# Side-chain swaps in a nanobody against an Fe-S oxidoreductase

Target, an Fe-S oxidoreductase from Pseudomonadota (possibly one domain of it): MNNTAKLAKIDALLSGLPTFQCKEGCYDCCGPVQLSRLEYMRCIQASGRTAKDIKRQMQNNLKQGIYTCPLLDVETKQCAVYAVRPAICRLFGVVKGELLCPHGYAPESAALLSDEQAREILRKVEELGK

Starting binder, a 126-residue nanobody: EVQLVESGGGLVQPGGSLRLSCAASGRDSSLSPMAWYRQAPGKGRELVAGINSFEVYEYADSVKGRFTISRDNAKNTLYLQMNSLRPEDTAVYYCAALSLLRKGTGRPKESDYDYWGQGTLVTVSS

The two are predicted to dock like this:
Amino acid sequence: MNNTAKLAKIDALLSGLPTFQCKEGCYDCCGPVQLSRLEYMRCIQASGRTAKDIKRQMQNNLKQGIYTCPLLDVETKQCAVYAVRPAICRLFGVVKGELLCPHGYAPESAALLSDEQAREILRKVEELGK
Amino acid sequence: EVQLVESGGGLVQPGGSLRLSCAASGRDSSLSPMAWYRQAPGKGRELVAGINSFEVYEYADSVKGRFTISRDNAKNTLYLQMNSLRPEDTAVYYCAALSLLRKGTGRPKESDYDYWGQGTLVTVSS
Repeated sequence: MNNTAKLAKIDALLSGLPTFQCKEGCYDCCGPVQLSRLEYMRCIQASGRTAKDIKRQMQNNLKQGIYTCPLLDVETKQCAVYAVRPAICRLFGVVKGELLCPHGYAPESAALLSDEQAREILRKVEELGK
Repeated sequence: EVQLVESGGGLVQPGGSLRLSCAASGRDSSLSPMAWYRQAPGKGRELVAGINSFEVYEYADSVKGRFTISRDNAKNTLYLQMNSLRPEDTAVYYCAALSLLRKGTGRPKESDYDYWGQGTLVTVSS
């Protein structure tokens, strides 16, 4: 199975997940995360930057004592690759347990996933994205 | 689940070198943030070195310039190259990996790591 087909299967696992409007100006959840190799490659490609430049930005963040994701645009306070966010980022705020938004922002009417459902999605994404 | 197995510990003289390996197996992410911790006798665990999903490294001040963390994604193996070893580096060294359900800008704490190896002993003595 080629990488395009694997990414399509990953996206199918994430289809139907609700979205919500985050707190204005907040990026408290935007730090380095677990992600599969294919998700990493897609994020780098979508950013229009090289992996080397992204690595250098993360190094600079750490020198400043912060763990901010290097794909965050700090001026707009938005993820530069929002449309292709990794599964963990798409699950944030829509799972009842450990991935809840600490500021209470959540989908208005959608049922939240359990931690078990989220772990199962993440395991499948990792296997596909190796 | 993820299994982590450390190897490469042993007895070495001050100024010597060792290379620790941590083999990861199971359903793990090859780009998961991982770390080496150590625990000296009678002390708590302390961070030695960490690597994140963007392949950026951090080191405890006490080991900067002497230790190098690296990862071979093809072998699912994390390494710690330890040079210029000192008696105070004597400890059990542990490999650790972060929880799947963690997201945030906080620097990972010891309690954020769900997966731990059993450790490999490093003794630095004349």

The site combines target loops, around Cys29 to Gln34 and Tyr67 to Leu71, with helices bearing Tyr40, Lys55, Met58 and Arg119. The nanobody meets it with all three binding loops, chiefly CDR2 and CDR3. Residues are numbered sequentially along each chain, not by an antibody scheme.

All structures and binding outcomes here are computed, and none is measured. Each variant makes its swaps in the current lead, the best binder so far, and is compared with it.

## Pro33Met + Arg107Gly

Q: Is Pro33Met + Arg107Gly worth making?

A: Probably not; binding is predicted to fall sharply. In the starting binder, Pro33 rests against target Gln34, and Arg107 against target Tyr67. The variant has no reliable pose, so its contacts are unknown. Removing a proline and adding a glycine may loosen two loops at once.

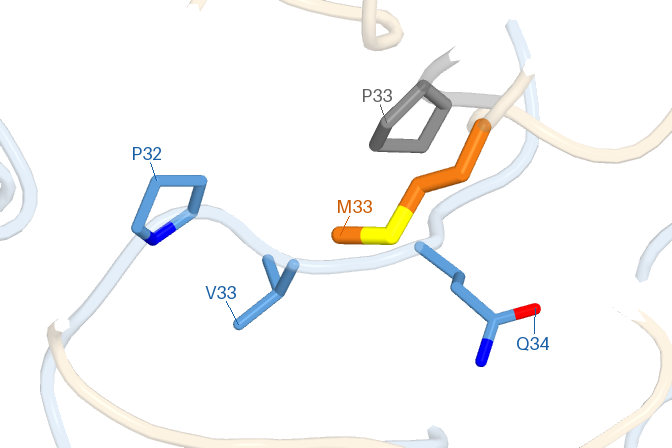
Pro33Met beside target Pro32, Val33 and Gln34, with the old side chain gray, the new one orange and target residues blue. These views use one predicted model apiece and draw its polar contacts as dashes; some don't hold up in repeat predictions, and the text doesn't count them.

## Pro33Tyr + Leu100Gln

Q: What is the binding outcome of Pro33Tyr + Leu100Gln?

A: A predicted reduction. Tyr33 trades proline's packing on target Gln34 for a hydrogen bond to the backbone of target Pro32. Gln100, like the leucine, only grazes target Leu122. Binder Phe54 also loses target Cys69 and Leu71, so the new bond may not repay the lost packing.

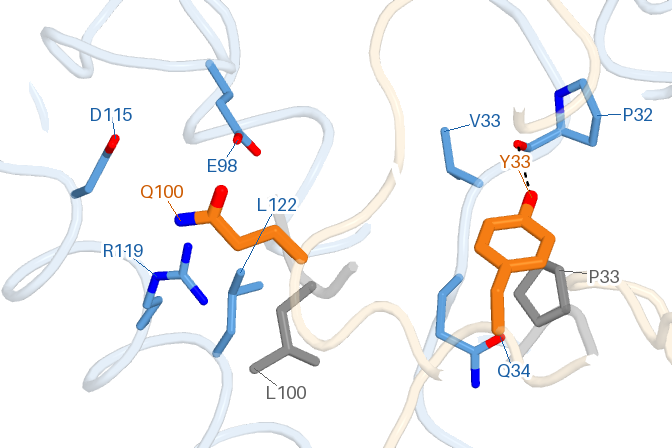
Pro33Tyr and Leu100Gln with target Pro32, Gln34, Arg119 and Leu122.

## Ser53Val + Ser99Leu

Q: How does binding shift, if at all, with Ser53Val + Ser99Leu?

A: It is predicted to shift downward. Binder Ser53 hydrogen-bonds to the backbone of target Val33, whereas valine, lacking a hydroxyl, lies against target Pro32 and Leu35. Binder Leu99 keeps the backbone bond to target Gln34, making the lost hydroxyl at 53 the likelier cause.

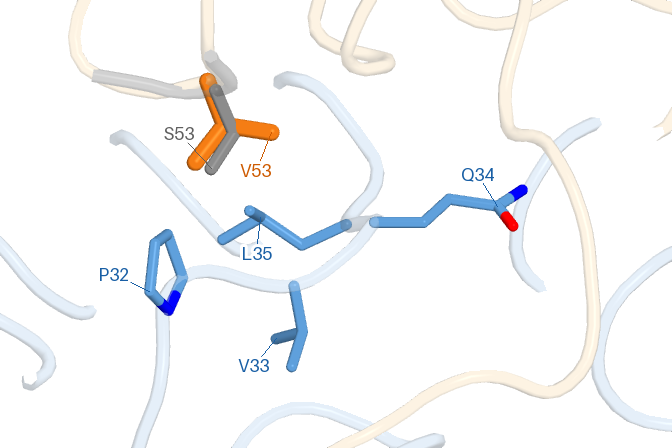
Ser53Val beside target Pro32 through Leu35.

## Val56Phe + Thr105Arg

Q: Keep, cut or indifferent on Val56Phe + Thr105Arg?

A: Indifferent; predicted binding is flat. Phe56 keeps target Lys55 and Met58, leaves Gln59 and reaches Ile54 and Pro70. Arg105 exchanges packing on target Cys29 for a salt bridge with target Asp28. Meanwhile binder Phe54 loses target Pro32 and Pro70, which may cancel the gains. Neither swap is kept.

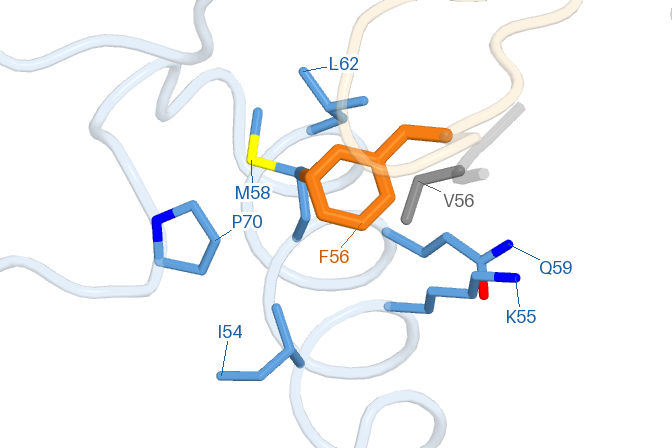
Val56Phe among target Ile54, Lys55, Met58 and Pro70.

## Leu101Arg + Arg107Glu

Q: Would Leu101Arg + Arg107Glu be worth it?

A: Probably not; a large drop in binding is predicted, with no dependable pose. Binder Leu101 normally lies against target Leu99, Asp115 and Arg119, where a new positive charge could be repelled by Arg119. Glu107 also reverses the charge beside the ring of target Tyr67. Either swap could be responsible.

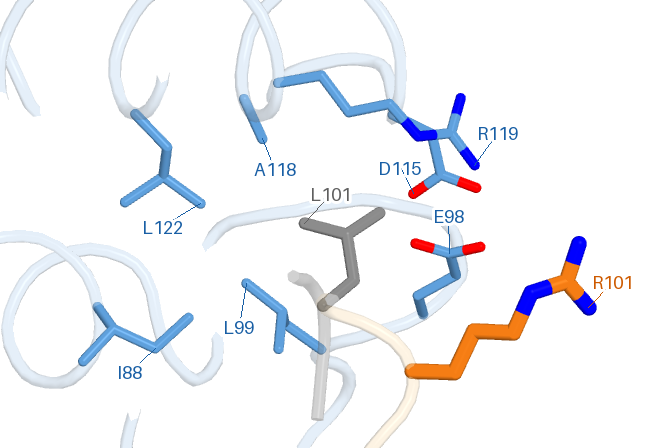
Leu101Arg near target Leu99, Asp115 and Arg119.

## Tyr57Ile + Glu58Arg

Q: What does Tyr57Ile + Glu58Arg do to binding?

A: It brings a large predicted reduction. In the current lead, Tyr57 brushes target Lys55 and Glu58 leans on target Leu62. The variant cannot be placed with confidence, and these modest contacts do not explain so large a loss.

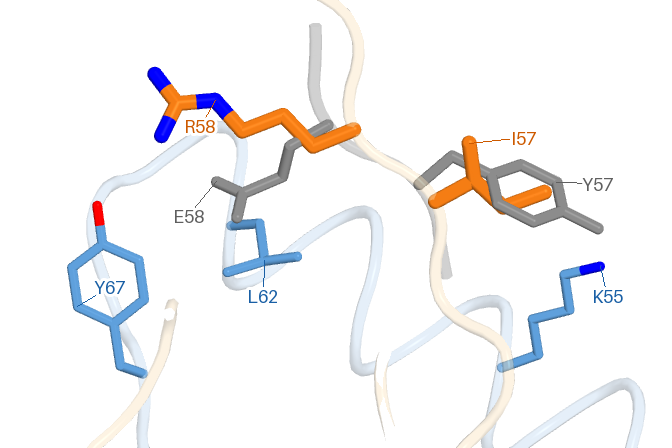
Tyr57Ile and Glu58Arg with target Lys55, Leu62 and Tyr67.

## Ser29His + Leu101Phe

Q: Does binding shift with Ser29His + Leu101Phe?

A: No real shift is predicted, and the current lead stays. Phe101 keeps leucine's partners and adds target Glu98, Ala118 and Leu122, suggesting room for a larger nonpolar group. His29 gives up serine's faint contact with target Glu126. Elsewhere, binder Arg27 escapes the like charge of target Arg123, but binder Glu58 loses target Leu62.

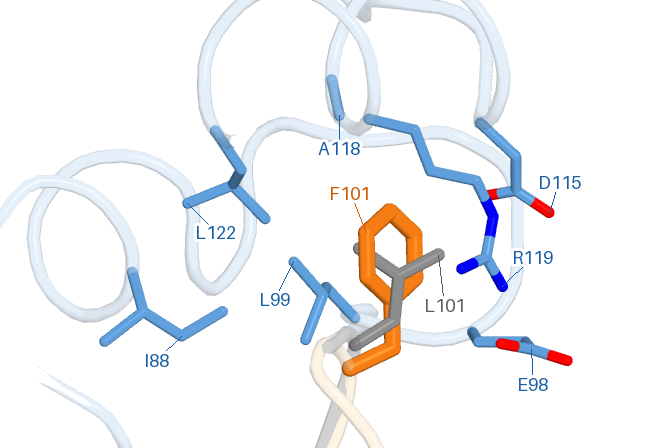
Leu101Phe among target Glu98, Leu99, Ala118 and Leu122.

## Leu98Ile + Ser99Thr

Q: What is the call on Leu98Ile + Ser99Thr?

A: Indifferent; computed binding is level, so neither is carried forward. Both swaps are conservative: Ile98 still skims target Gln34, and Thr99 retains the backbone bond to it. New contacts from binder Ser30 to target Glu126 and binder Leu31 to target Leu35 bring no evident benefit.

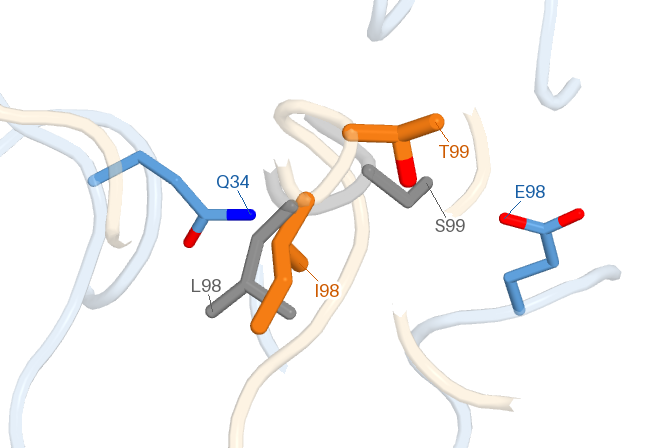
Leu98Ile and Ser99Thr with target Gln34 and Glu98.

## Ser53Arg + Ser99Ile

Q: Is there a case for Ser53Arg + Ser99Ile?

A: Probably not; binding is expected to fall steeply, and no trustworthy pose emerges. The two serines hydrogen-bond to target Val33 and Gln34, respectively. A long arginine may not fit where Ser53 meets the target backbone, though the branched isoleucine could contribute too.

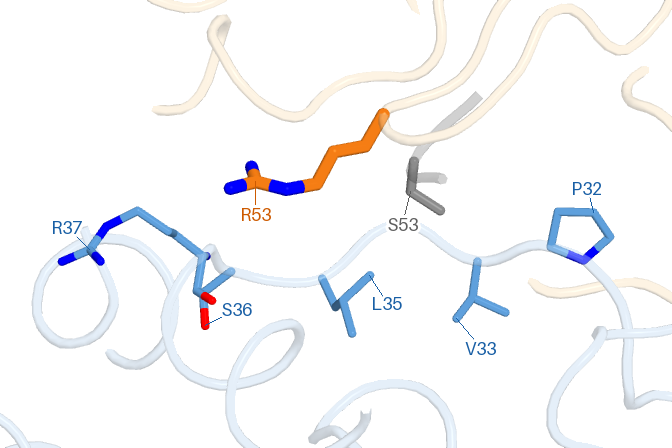
Ser53Arg near target Val33, Leu35 and Arg37.

## Gly104Met + Pro108Asp

Q: What is the outcome of Gly104Met + Pro108Asp?

A: A reduction in predicted binding. Despite its size, Met104 only brushes target Cys29, Gly31 and Pro32, little more than glycine does. Asp108 largely loses proline's packing on target Tyr67, and binder Phe54 and Leu101 also shed some packing. A carboxylate probably suits the tyrosine less well than a rigid nonpolar ring.

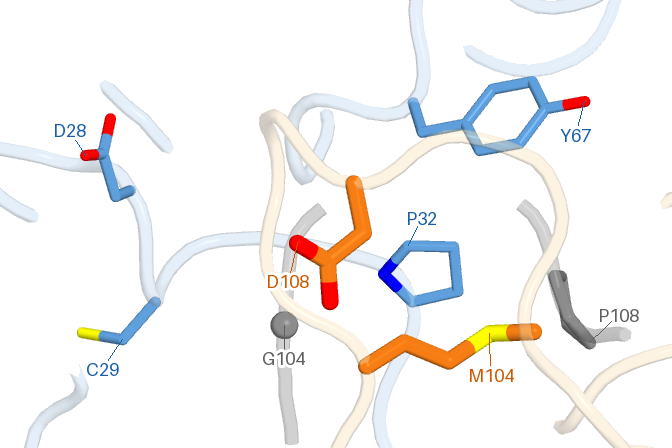
Gly104Met and Pro108Asp with target Cys29, Pro32 and Tyr67.

## Phe54Val + Leu100Ser

Q: Which way, if any, does Phe54Val + Leu100Ser move binding?

A: Downward, by prediction. Binder Phe54 fills a largely hydrophobic patch of target Pro32, Tyr40, Ile54, Cys69, Pro70 and Leu71, while valine reaches only Tyr40 and Met58. Position 100 touches the target lightly before and after, so the missing ring is the likelier cause.

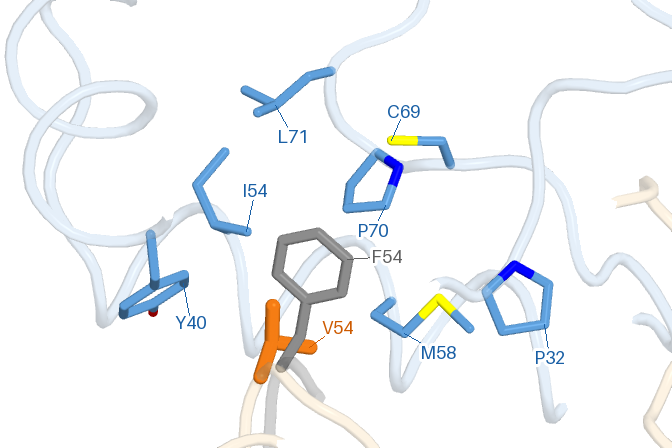
Phe54Val among target Pro32, Tyr40, Met58 and Pro70.

## Arg102Tyr + Gly104Ser

Q: Arg102Tyr + Gly104Ser: keep, cut or indifferent?

A: Keep; predicted binding improves, and this becomes the current lead. Ser104 settles against target Gly31, which glycine only grazes. Tyr102 retains light contact with target Ile88 and Leu99 and extends it to Pro32, Val33 and Gln34, while binder Leu101 gains target Glu98. A closer fit to the target loop may explain the gain, but neither swap can be credited alone.

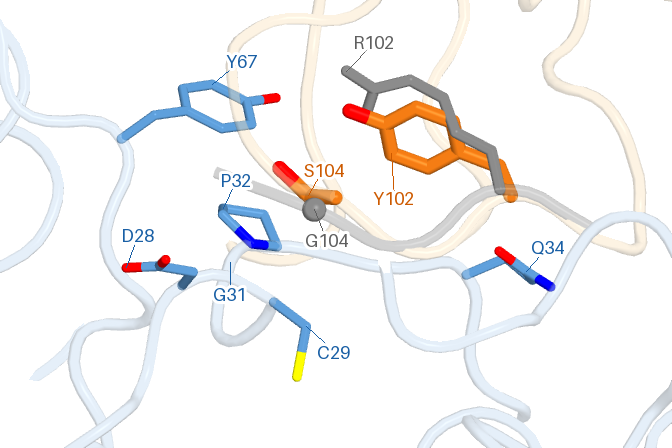
Arg102Tyr and Gly104Ser beside target Gly31, Pro32 and Gln34.

## Val56Lys + Leu101Tyr

Q: Is Val56Lys + Leu101Tyr worth adopting?

A: Probably not; predicted binding falls heavily and the pose becomes uncertain. Binder Val56 sits against target Lys55, Met58, Gln59 and Leu62, so lysine would approach a like charge. Tyr101 brings a hydroxyl to leucine's place beside target Leu99 and Ala118. Phenylalanine is tolerated there, which points to that hydroxyl, the lysine or both.

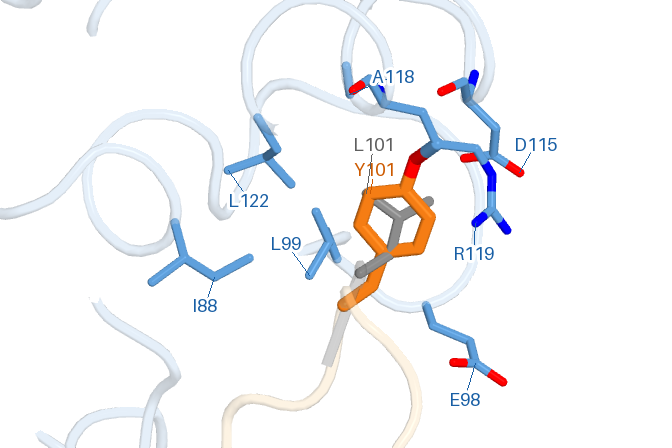
Leu101Tyr near target Leu99, Ala118 and Arg119.

## Ser32Thr + Leu98Phe

Q: What comes of Ser32Thr + Leu98Phe?

A: No meaningful shift in predicted binding, so the current lead stands. Thr32 skims target Gln34 as serine does, and Phe98 moves a glancing contact from target Gln34 to Pro32. The added bulk seems to find little to grip.

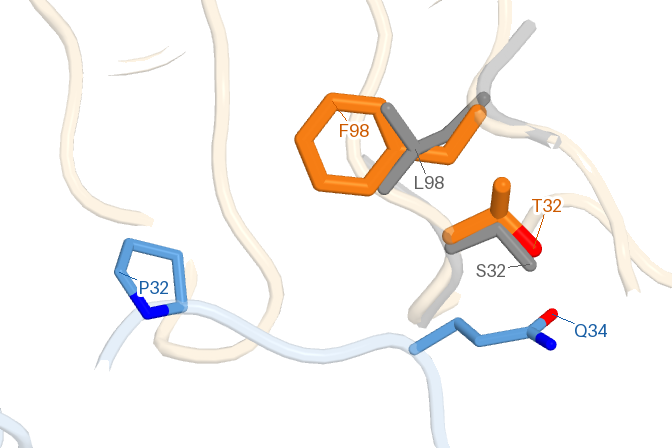
Ser32Thr and Leu98Phe with target Pro32 and Gln34.

## Leu98Pro + Ser99Asp

Q: How does binding respond to Leu98Pro + Ser99Asp?

A: It is predicted to shift upward, and both swaps join the current lead. Where Ser99 by now only brushes the target, Asp99 makes a backbone hydrogen bond to target Gln34 and a salt bridge with target Arg119. Pro98, like leucine, hardly meets Gln34 but may stiffen CDR3. In CDR1, binder Asp28 and Leu31 gain backbone bonds to target Glu126 and Leu35, respectively. Charge pairing is a plausible cause, though it is not tested alone.

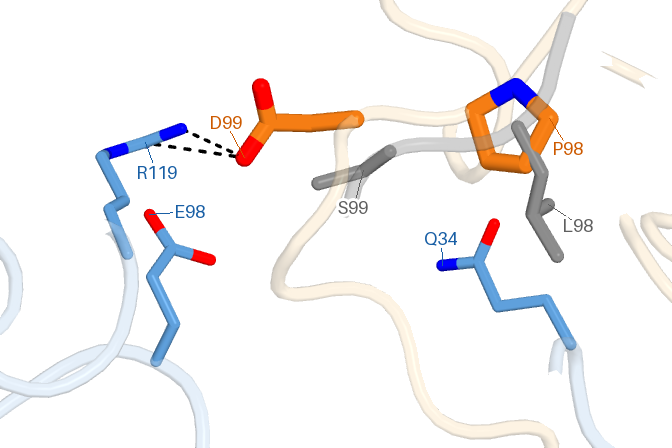
Leu98Pro and Ser99Asp with target Gln34, Glu98 and Arg119.

## Glu55Asp + Glu58Met

Q: What is the verdict on Glu55Asp + Glu58Met?

A: Cut; modelled binding worsens. Asp55 keeps the charge but loses the backbone hydrogen bond to target Lys55, and Met58 moves from target Leu62 to Tyr67. Binder Arg107 gains a bond to Tyr67, but the CDR1 backbone bonds to target Glu126 and Leu35 disappear, suggesting that the disturbance spreads beyond CDR2.

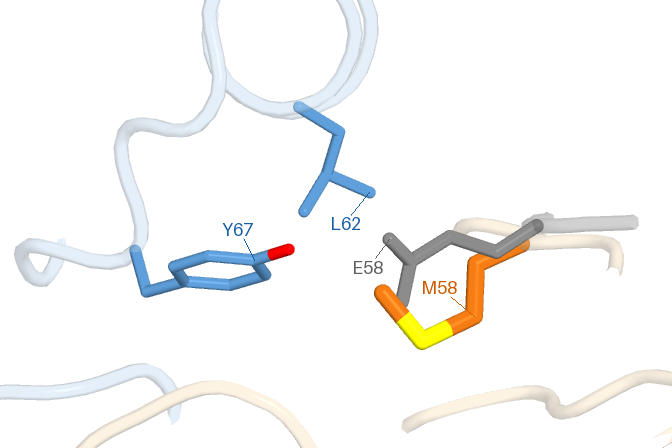
Glu58Met with target Leu62 and Tyr67.

## Ser32Arg + Leu101Gln

Q: Would Ser32Arg + Leu101Gln pay off?

A: Probably not; much weaker binding is predicted. Arg32 turns a faint contact with target Gln34 into a hydrogen bond. Gln101, however, leaves target Asp115, Ala118 and Arg119 to bond with the backbone of target Pro32, and binder Arg27 loses a salt bridge with target Glu126. The binder appears to reseat, perhaps for want of a nonpolar anchor at 101.

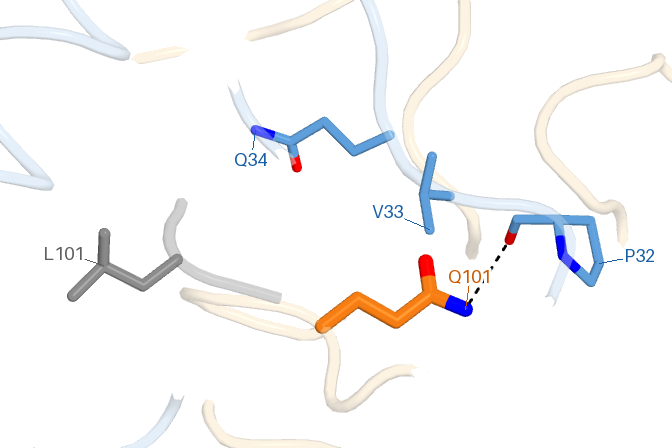
Leu101Gln near target Pro32, Val33 and Gln34, with the old binder laid onto the new pose.

## Ser29Leu + Val56Thr

Q: What is the binding outcome of Ser29Leu + Val56Thr?

A: A predicted improvement, and both swaps are kept. Binder position 29 has no lasting target contact either way. Thr56 holds target Lys55, Met58 and Gln59 but drops Leu62, and binder Asp28 loses packing on target Glu126. Threonine's hydroxyl might suit this partly polar helix face, but the contacts do not explain the gain.

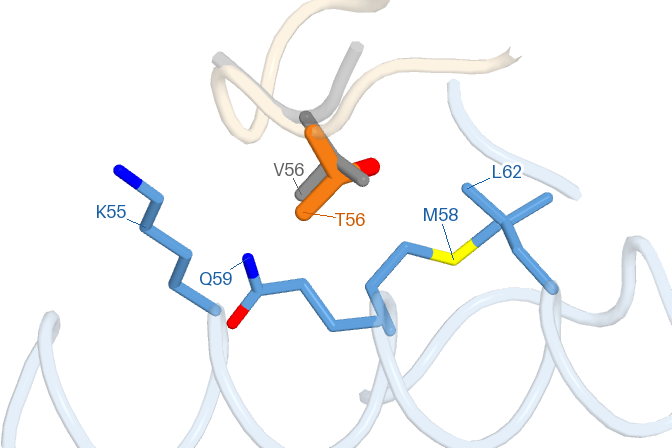
Val56Thr beside target Lys55, Met58, Gln59 and Leu62.

## Ser29Leu + Val56Thr + Leu98Pro + Ser99Asp + Arg102Tyr + Gly104Ser

The best design overall carries these six swaps. It has a confidently modelled interface and is predicted to bind far better than the start.

Its sequence: EVQLVESGGGLVQPGGSLRLSCAASGRDLSLSPMAWYRQAPGKGRELVAGINSFETYEYADSVKGRFTISRDNAKNTLYLQMNSLRPEDTAVYYCAAPDLLYKSTGRPKESDYDYWGQGTLVTVSS

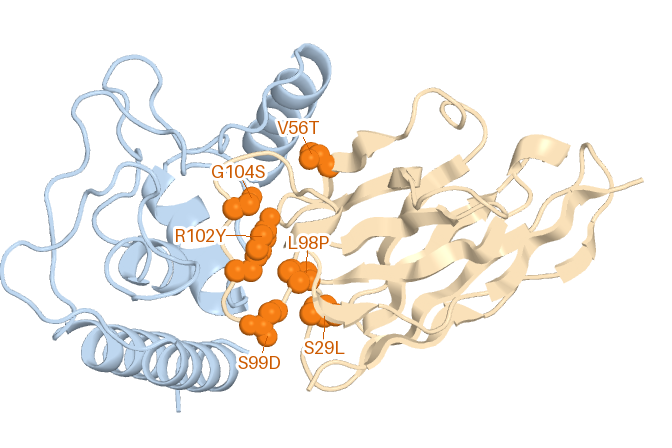
The final complex, with the target pale blue, the binder pale orange and side chains that differ from the start as orange spheres.

## What the target wants from a binder

The predictions favor two nonpolar anchors: an aromatic ring at binder position 54, facing target Pro32, Tyr40 and Pro70, and leucine at 101, facing target Leu99 and Ala118, where phenylalanine is also tolerated. Binder Leu31 and Leu100 add packing on target Tyr40 and Leu122, respectively. Binder Lys103, never varied, bonds to the backbone of target Cys29 and lies against target Phe92.

Around these anchors, they favor small polar binder residues: Ser53 for the backbone of target Val33, Asp99 for target Arg119, and Thr56 and Ser104. They also favor keeping binder Glu55 and Glu58 along the target's Lys55 to Leu62 helix, and binder Arg107 and Pro108 against target Tyr67.

Because swaps come in pairs, advice on any single position is an inference. With that caution, the predictions favor avoiding bulk at binder position 53, a small residue at 54, positive charge at 56 or 58, polar side chains at 100 or 101, and replacement of Pro33.